# Fitting a helical minibinder to the sheet of a DUF503 protein

The surface this minibinder covered was one face of a β-sheet in a DUF503 domain-containing protein. Its middle offered small and mostly nonpolar residues, while its rim carried charged groups and a histidine. The structures were computer models, and every binding outcome was predicted from them rather than measured.

Target sequence: MFVGTITFDLLLGDVRSLKQKRGVVRPVVAEIRRHFDVAVAEVGHTDLYRRAEIGVAVIAADSGRCAEVLDVVERHVAERPEIELLSTRRRFHSDEDDPQPSGVITPDRTGAGERERGDTHG

Starting binder, 65 residues: SLREFFVEFFRRHLGGIDDEEEYYAFLALIAEAVRQQAERRSGEEGEYYYRAYYSARSVLEAAAQ

Modelled complex:
Amino acid sequence: MFVGTITFDLLLGDVRSLKQKRGVVRPVVAEIRRHFDVAVAEVGHTDLYRRAEIGVAVIAADSGRCAEVLDVVERHVAERPEIELLSTRRRFHSDEDDPQPSGVITPDRTGAGERERGDTHG
Amino acid sequence: SLREFFVEFFRRHLGGIDDEEEYYAFLALIAEAVRQQAERRSGEEGEYYYRAYYSARSVLEAAAQ
């Protein structure tokens, strides 16, 4: 399981209040959530009315799929005329270092701890 | 366990975030991503992802109070 995140640092040109900022940022967040299978929220610059930091998180089986999703989301954000994308930051983390307990599966149907089954592994 | 995975993930991935508000915003964001995966699954796999979600939520609730 891979977790990928991207942070969008945005400039909001004509915004002059936090209330007005919400009117620009909230539709952007909602459209990302609607169009992509990701989690999305404002994650920083919450006290600045001309800046917004939007975070997006995706979970996939591998980092390549995470990157594909994040690429499409980034393109969507970069195309929006109401915001200026200043920078992005990507982070990836895998659970490959996470101790997956041998033979312990949430379902109790596992009868043995065989590890030599190379044709199916999830 | 899934709780151990999220504890280690947050330590590794978010450990460079000094702003506490930003840190918890990202933790909530990742928890929501897990919940979305749980919704797309059924049976035992869906229950596995929901357990992960509730584990992440417990960390958020402890940090809030």

The binder's second helix lay across the sheet, with Leu29 over target Gly55 and its neighbours. Its first helix placed Phe5 and Phe9 against target His93, and its third reached target Met1 through Tyr49. All swaps were in the binder. Each mutant was built on and compared with the baseline, meaning the best design up to that point.

## 1. p.Val7Ile

Following p.Val7Ile, the binder was predicted to hold the target about as tightly as the starting design. This helix 1 position made no lasting contact with the target as either valine or isoleucine, so the extra carbon probably had nothing to contribute. Val7 stayed.

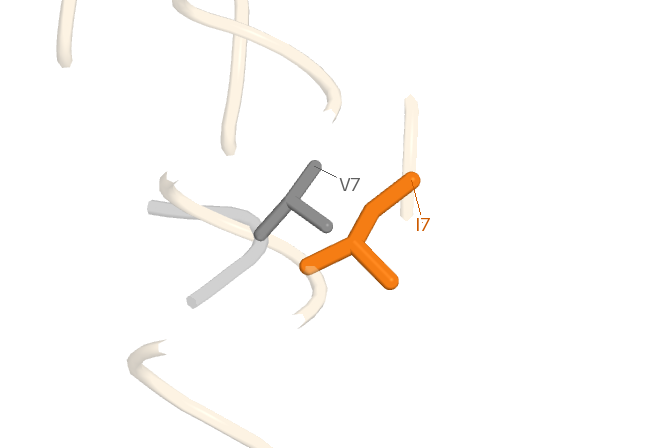
The p.Val7Ile site, with the old side chain gray and the new one orange; target residues, blue in close-ups, were too distant to draw. In every panel, a dashed line is a polar contact in that particular model; the discussion ignores those that don't recur across predictions.

## 2. p.His13Trp, p.Ala25Phe and p.Arg40Tyr

With p.His13Trp, p.Ala25Phe and p.Arg40Tyr in place, predicted binding was far worse. His13 had rested against target Arg91, Ala25 had met target Val43, and Arg40 had formed a salt bridge with target Asp37. The mutant could not be placed reliably on the target. Tyrosine gave up the charge needed for that bridge, and the larger rings may have crowded the interface, but the effects could not be separated. None was kept.

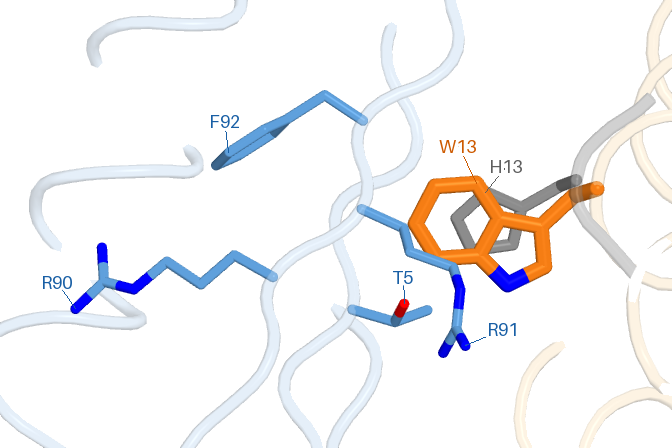
The p.His13Trp swap overlaid on the baseline pose, near target Thr5, Arg90, Arg91 and Phe92.

## 3. p.Leu29Trp, p.Glu44Ile and p.Tyr48Asn

Per the model, binding after p.Leu29Trp, p.Glu44Ile and p.Tyr48Asn fell sharply. Leu29 had spanned two target strands, covering Ala39 to Ala41 and Gly55 to Ala57, whereas the two helix 3 residues had no regular partner on the target. No dependable pose emerged. I suspected that tryptophan was too bulky for leucine's place, although the other swaps could have disturbed the binder's fold. The baseline stood.

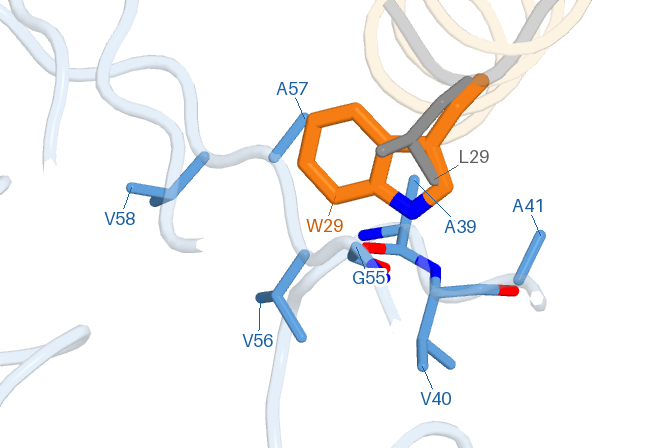
The p.Leu29Trp swap superposed on the baseline pose, with target Ala39 to Ala41 and Gly55 to Val58.

## 4. p.Asp18Glu

In a word, the prediction for p.Asp18Glu was neutral. Position 18 sat in a binder loop, and neither residue engaged the target consistently. Lengthening the side chain while preserving its negative charge apparently mattered little, and the baseline was left as it was.

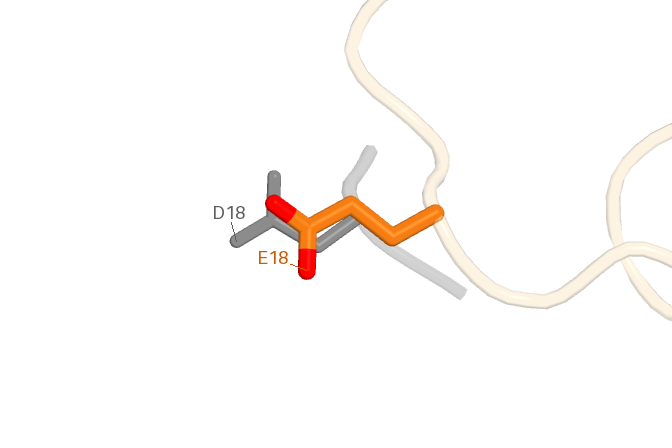
The p.Asp18Glu site, with no target residue near enough to draw.

## 5. p.Val34Ala

Following p.Val34Ala, the binder was expected to bind about as tightly as the baseline. Val34 in helix 2 had leaned on target Ile59, which alanine only grazed. Meanwhile, binder Phe6 picked up a contact with target Met1. Either that offset the loss or valine's contact had been worth little. Val34 was retained.

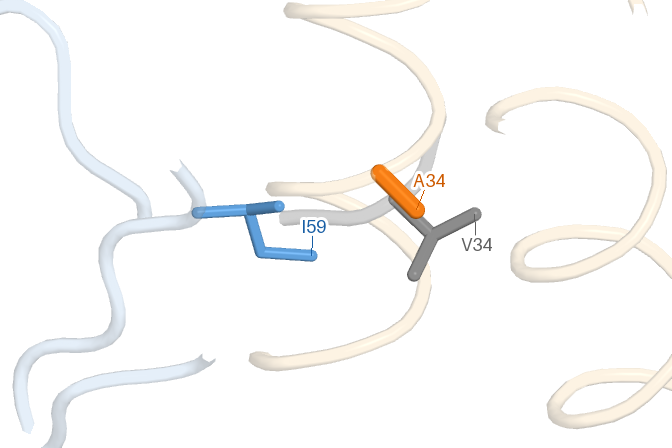
The p.Val34Ala swap beside target Ile59.

## 6. p.Leu29Tyr

With p.Leu29Tyr in place, the binder was predicted to bind worse. Leucine had fitted against the strands bearing target Ala39 and Gly55, while the tyrosine version had no trustworthy placement. A long, rigid ring with a polar tip plausibly suited this close, nonpolar patch poorly. This single swap showed that position 29 was sensitive on its own, and leucine stayed.

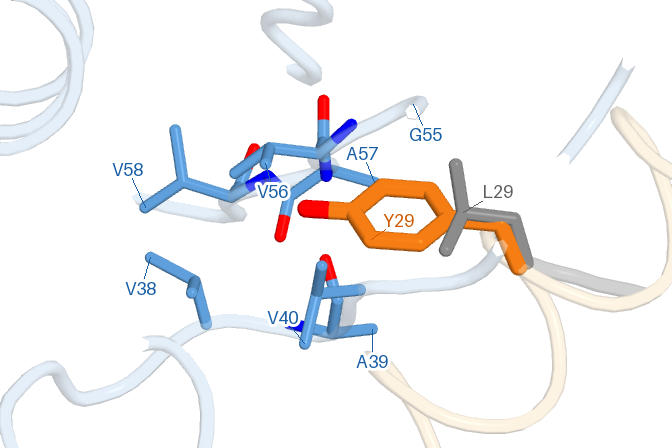
The p.Leu29Tyr swap laid over the baseline pose, with target Val38 to Val40 and Gly55 to Val58.

## 7. p.Ala33Tyr

Modelled binding after p.Ala33Tyr dropped far below the baseline. The methyl group of Ala33 had nestled against target Ala57 and Ile59, and with tyrosine the complex became uncertain. An interface alanine often marks a spot where the backbones approach closely, so the ring probably had no room. The swap was discarded.

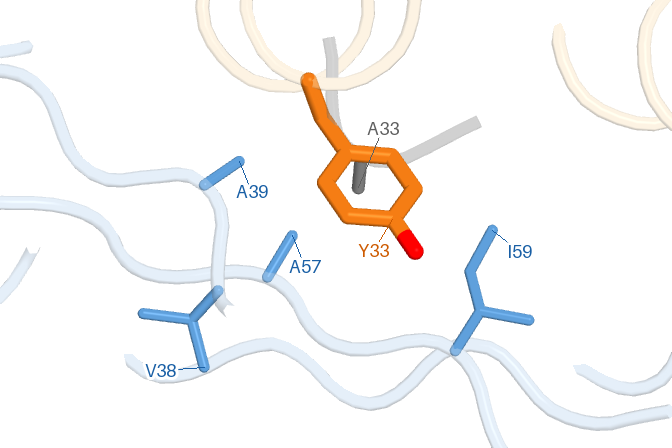
The p.Ala33Tyr swap among target Val38, Ala39, Ala57 and Ile59.

## 8. p.Val34Trp

The short verdict on p.Val34Trp was much worse predicted binding. Valine had touched target Ile59, but the mutant's pose was too doubtful for its contacts to be read. Since alanine had been tolerated here, the likeliest explanation was an upper limit on side-chain size. Val34 remained.

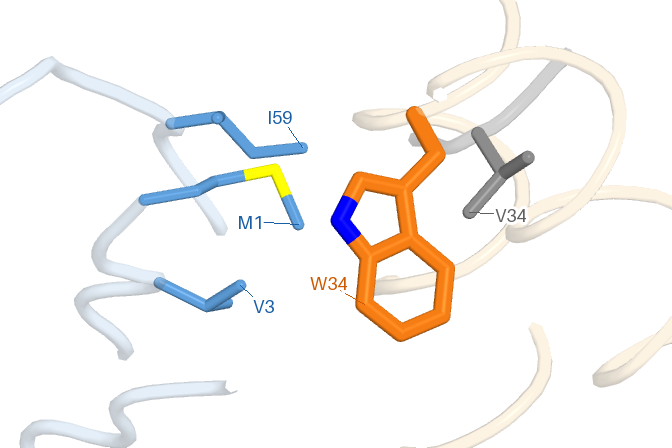
The p.Val34Trp swap with target Met1, Val3 and Ile59.

## 9. p.Phe5Tyr and p.Ala25Tyr

Following p.Phe5Tyr and p.Ala25Tyr, the binder was predicted to bind far less tightly. Phe5 had lain among target Met1, His93 and Asp95, and Ala25 against target Val43. The model found no convincing arrangement for the mutant. Burying a hydroxyl at position 5, adding a ring at position 25, or both could have been responsible. Neither swap went forward.

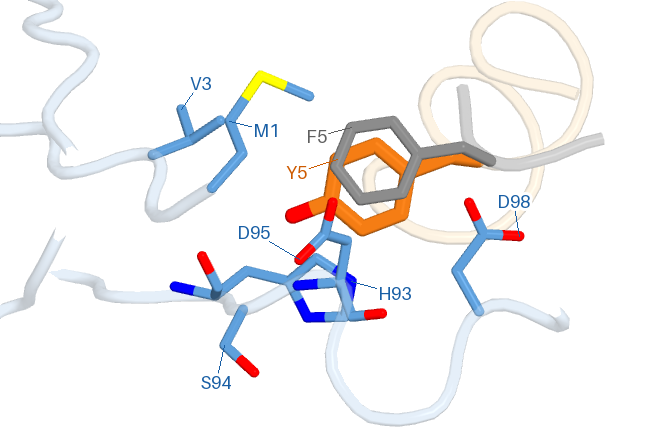
The p.Phe5Tyr swap overlaid on the baseline pose, near target Met1, Val3, His93 and Asp95.

## 10. p.Ala25Trp

With p.Ala25Trp alone, computed binding was worse. Alanine had sat against target Val43, and the tryptophan mutant lacked a well-defined pose. This suggested another tight spot under helix 2. That reading also fitted the mutants carrying phenylalanine or tyrosine here, though their other swaps clouded the comparison. Ala25 stayed.

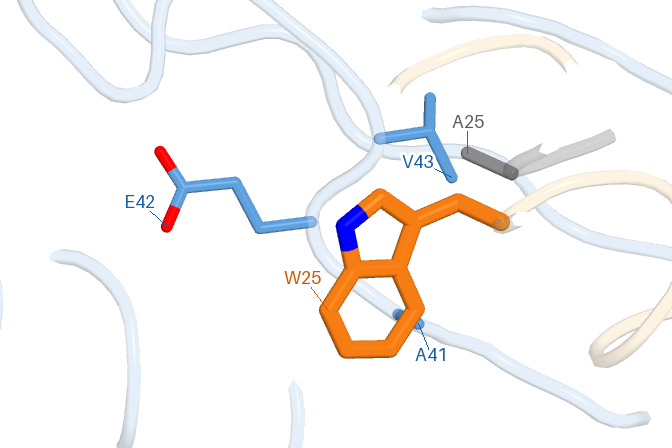
The p.Ala25Trp swap next to target Ala41, Glu42 and Val43.

## 11. p.Glu22Trp and p.Glu32Lys

Per the model, p.Glu22Trp with p.Glu32Lys sent binding steeply downward. Binder Glu22 had been close to the similarly charged target Glu53, and Glu32 had lain against target Ala39. Removing a likely repulsion might have helped, yet the mutant could not be docked with any certainty. Tryptophan's bulk or the charge reversal may have outweighed any benefit. Both glutamates were kept.

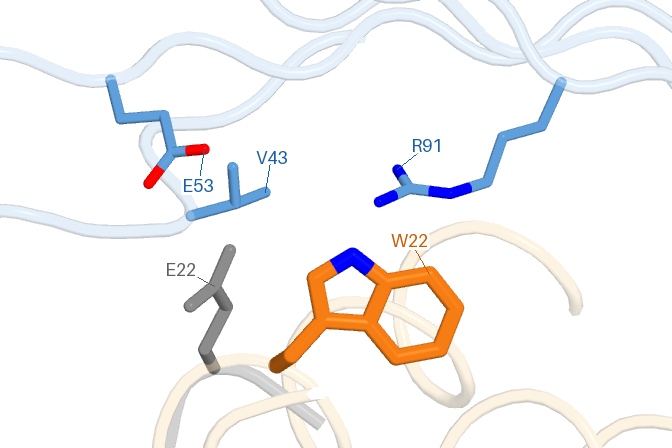
The p.Glu22Trp swap superposed on the baseline pose, with target Val43, Glu53 and Arg91.

## 12. p.Phe26Trp

Summed up in a word, predicted binding with p.Phe26Trp was better. Phenylalanine in helix 2 had covered target Thr7 and Val43, and tryptophan kept both while reaching target Thr5 and Gly55. Elsewhere, binder Phe6 gained target Met1 and Leu29 lost target Ala57. The broader ring plausibly used space left open by the target glycine's lack of a side chain. This mutant became the baseline.

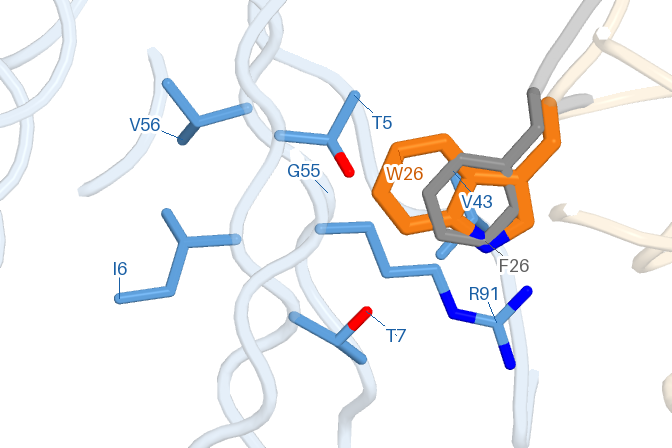
The p.Phe26Trp swap with target residues including Thr5, Thr7, Val43 and Gly55.

## 13. p.Phe5Ser, p.Phe9Tyr and p.Ala33Pro

Following p.Phe5Ser, p.Phe9Tyr and p.Ala33Pro, the expected binding was much weaker. Phe5 had contacted target Met1 and His93 to Asp95, Phe9 had met target Val3 and His93, and Ala33 had faced target Ala57 and Ile59. No reliable complex resulted. Each swap was suspect: serine removed a ring, tyrosine added a hydroxyl near nonpolar surface, and proline could have kinked helix 2. All were dropped.

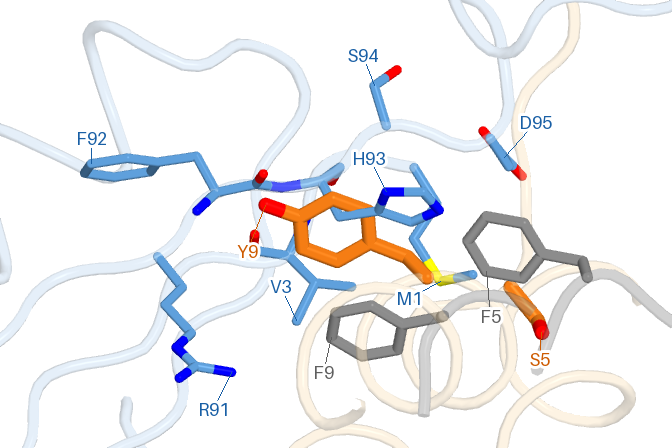
The p.Phe9Tyr and p.Phe5Ser swaps laid over the baseline pose, with target Met1, Val3 and Arg91 to Asp95.

## 14. p.Leu14Lys and p.Gln37His

With p.Leu14Lys and p.Gln37His in place, the binder was predicted to bind better. Position 14 in helix 1 had no persistent target contact before or after. Gln37 had hydrogen-bonded to target Asp37 and rested on target Ile59, and histidine kept only the latter contact. Binder His13 also lost touch with target His93. The contacts therefore did not explain the gain, and neither swap could be credited alone. Both entered the baseline.

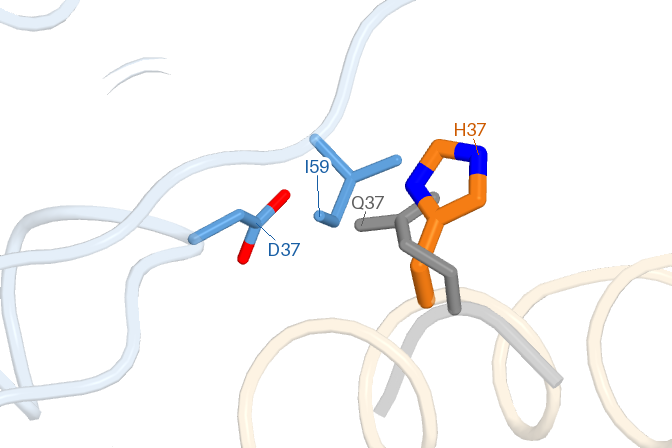
The binder's p.Gln37His swap beside target Asp37 and Ile59.

## 15. p.Lys14Leu, p.Asp18Glu and p.Trp26Leu

In the model, binding after p.Lys14Leu, p.Asp18Glu and p.Trp26Leu moved upward. The restored Leu14 now lay against target Arg91, while Glu18 made no regular contact. Leu26 kept target Val43 but gave up target Thr5, Thr7 and Gly55.

Helix 1 gained hydrogen bonds involving backbone atoms, linking Phe5 to target His93 and His13 to target Arg91 and Phe92. Binder Arg12 lost target His93, and Glu22 lost target Val43 and Gly44. Perhaps the combination let helix 1 settle more closely against that strand, repaying the packing that tryptophan had supplied. The swap at position 18 had been neutral alone, but the shares of the other two were unresolved. All three were carried forward.

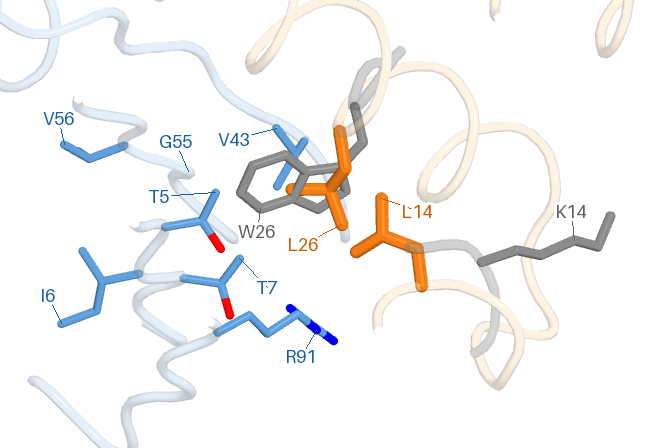
The p.Trp26Leu and p.Lys14Leu swaps with target residues including Thr5, Thr7, Val43, Gly55 and Arg91.

## 16. p.His13Arg, p.Glu22Ile and p.Gln36Tyr

Put briefly, the prediction for p.His13Arg, p.Glu22Ile and p.Gln36Tyr was far worse. His13 had engaged target Arg91 to His93 through packing and hydrogen bonds, Glu22 had remained near target Glu53, and Gln36 had touched target Ala39. The mutant's position on the target was unresolved. Placing arginine beside target Arg91 could have caused repulsion, though the helix 2 swaps may also have contributed. The baseline was unchanged.

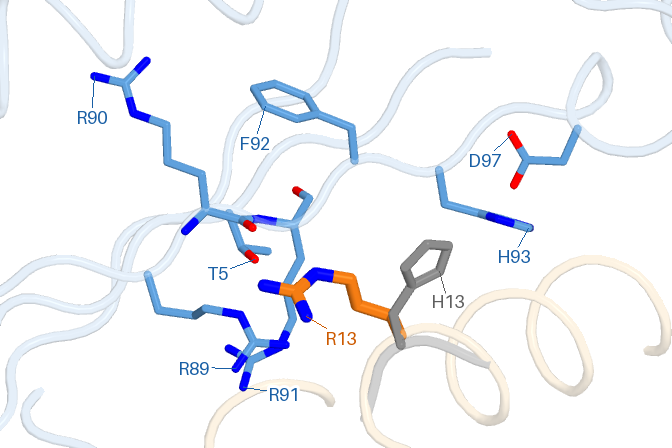
The p.His13Arg swap overlaid on the baseline pose, with target Thr5, Arg89 to His93 and Asp97.

## 17. p.Glu4Asp and p.Ile17Thr

Following p.Glu4Asp and p.Ile17Thr, the binder was predicted to hold the target far less tightly. Position 4 had no stable target contact in either form, and Ile17 in the loop had only brushed target Arg91, a contact threonine lacked. Elsewhere, Phe5 lost its backbone hydrogen bond to target His93, Glu8 lost that same partner, and Phe6 left target Met1, although Ile30 gained target Val3.

Aspartate favors helices less than glutamate does, and threonine is more polar than isoleucine, so either swap might have unsettled helix 1 indirectly. Neither was kept.

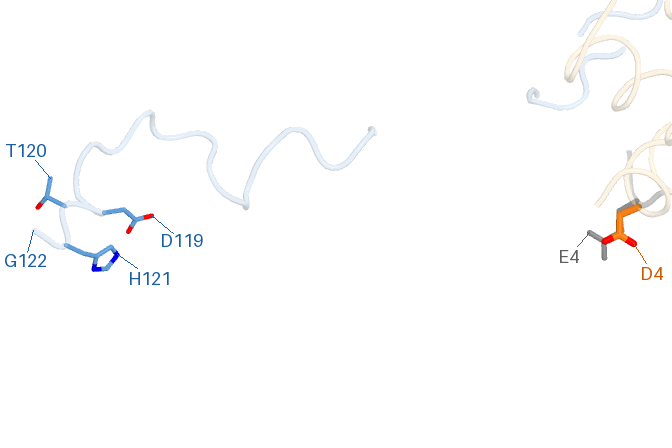
The p.Glu4Asp swap with target Asp119, Thr120, His121 and Gly122.

## 18. p.His37Arg

With p.His37Arg in place, modelled binding was worse. Arginine preserved histidine's packing against target Ile59 and added a hydrogen bond to that residue's backbone, but binder Arg40 stopped packing against target Asp37. Two arginines a helical turn apart may have repelled each other, or fixing a flexible side chain may have cost more than the new bond returned. His37 stayed.

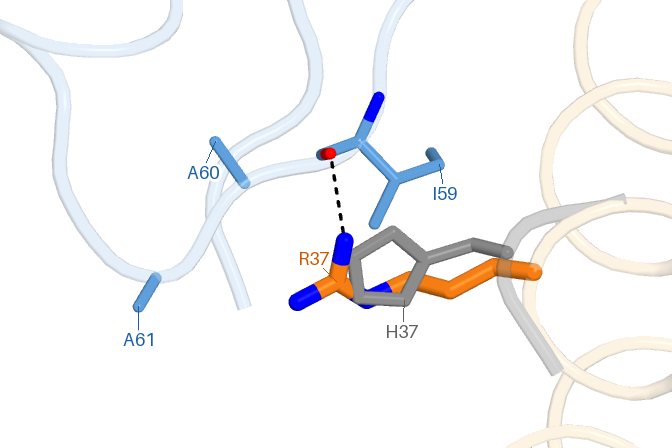
The p.His37Arg swap beside target Ile59, Ala60 and Ala61.

## 19. p.Phe9Gln, p.Val34Ala and p.Arg51Glu

Per the model, binding after p.Phe9Gln, p.Val34Ala and p.Arg51Glu declined. Phe9 had covered target Val3 and His93. Glutamine left Val3, lay against target His93 and Asp95, and hydrogen-bonded to target His93 and Asp98. Ala34 scarcely reached target Ile59, and position 51 in helix 3 had no consistent target partner either way.

The binder also shifted. Its Leu2 and Phe5 met target Pro101, while Phe5 lost target Met1 and Val3 and its backbone hydrogen bond to target His93. Since p.Val34Ala had been neutral on an earlier baseline, I suspected the loss of nonpolar packing at position 9, but the charge reversal could not be excluded. The mutant was set aside.

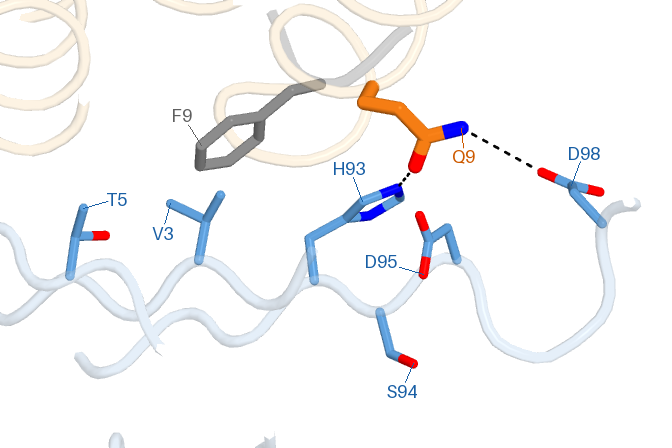
The p.Phe9Gln swap with target Val3, Thr5, His93 to Asp95 and Asp98.

## The best design and what this target wanted

Mutant 15 ranked best overall, with a confidently modelled interface and far better predicted binding than the start. Its net changes were p.Asp18Glu, p.Phe26Leu and p.Gln37His.

Final binder: SLREFFVEFFRRHLGGIEDEEEYYALLALIAEAVRQHAERRSGEEGEYYYRAYYSARSVLEAAAQ

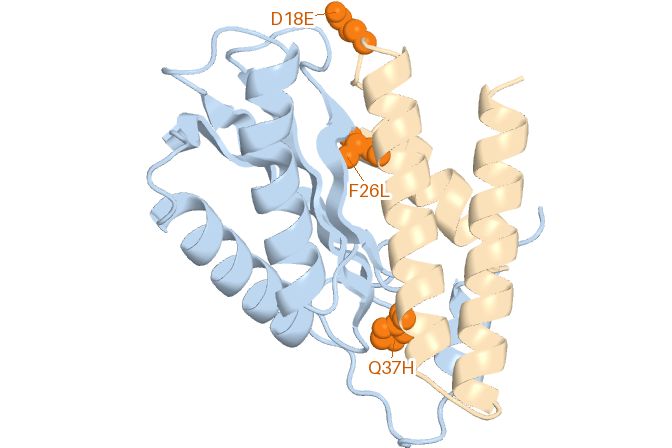
The whole final complex, with the target pale blue, the binder pale orange and the side chains that differed from the start as orange spheres.

The predictions favored a compact, nonpolar face on binder helix 2: leucine at 29 over the centre of the sheet, alanines at 25 and 33, and valine or alanine at 34. Position 26 was more accommodating among hydrophobic residues, since tryptophan improved on phenylalanine and leucine served in the best combination. Farther along, they preferred histidine to arginine at 37 against target Ile59, and every baseline retained Arg40 opposite target Asp37.

On helix 1, the favored arrangement had phenylalanines at 5 and 9 covering target Val3 and His93, His13 hydrogen-bonding along the target strand, and Leu14 beside target Arg91. Support for these came from contacts and combined swaps, so it was less direct.

The clearest thing to avoid was a large aromatic residue at binder position 25, 29, 33 or 34, each of which lowered predicted binding on its own. The predictions also argued for caution with swaps that might unsettle helix 1, even away from the interface, and against giving up established packing for an extra hydrogen bond without checking the rest of the fit.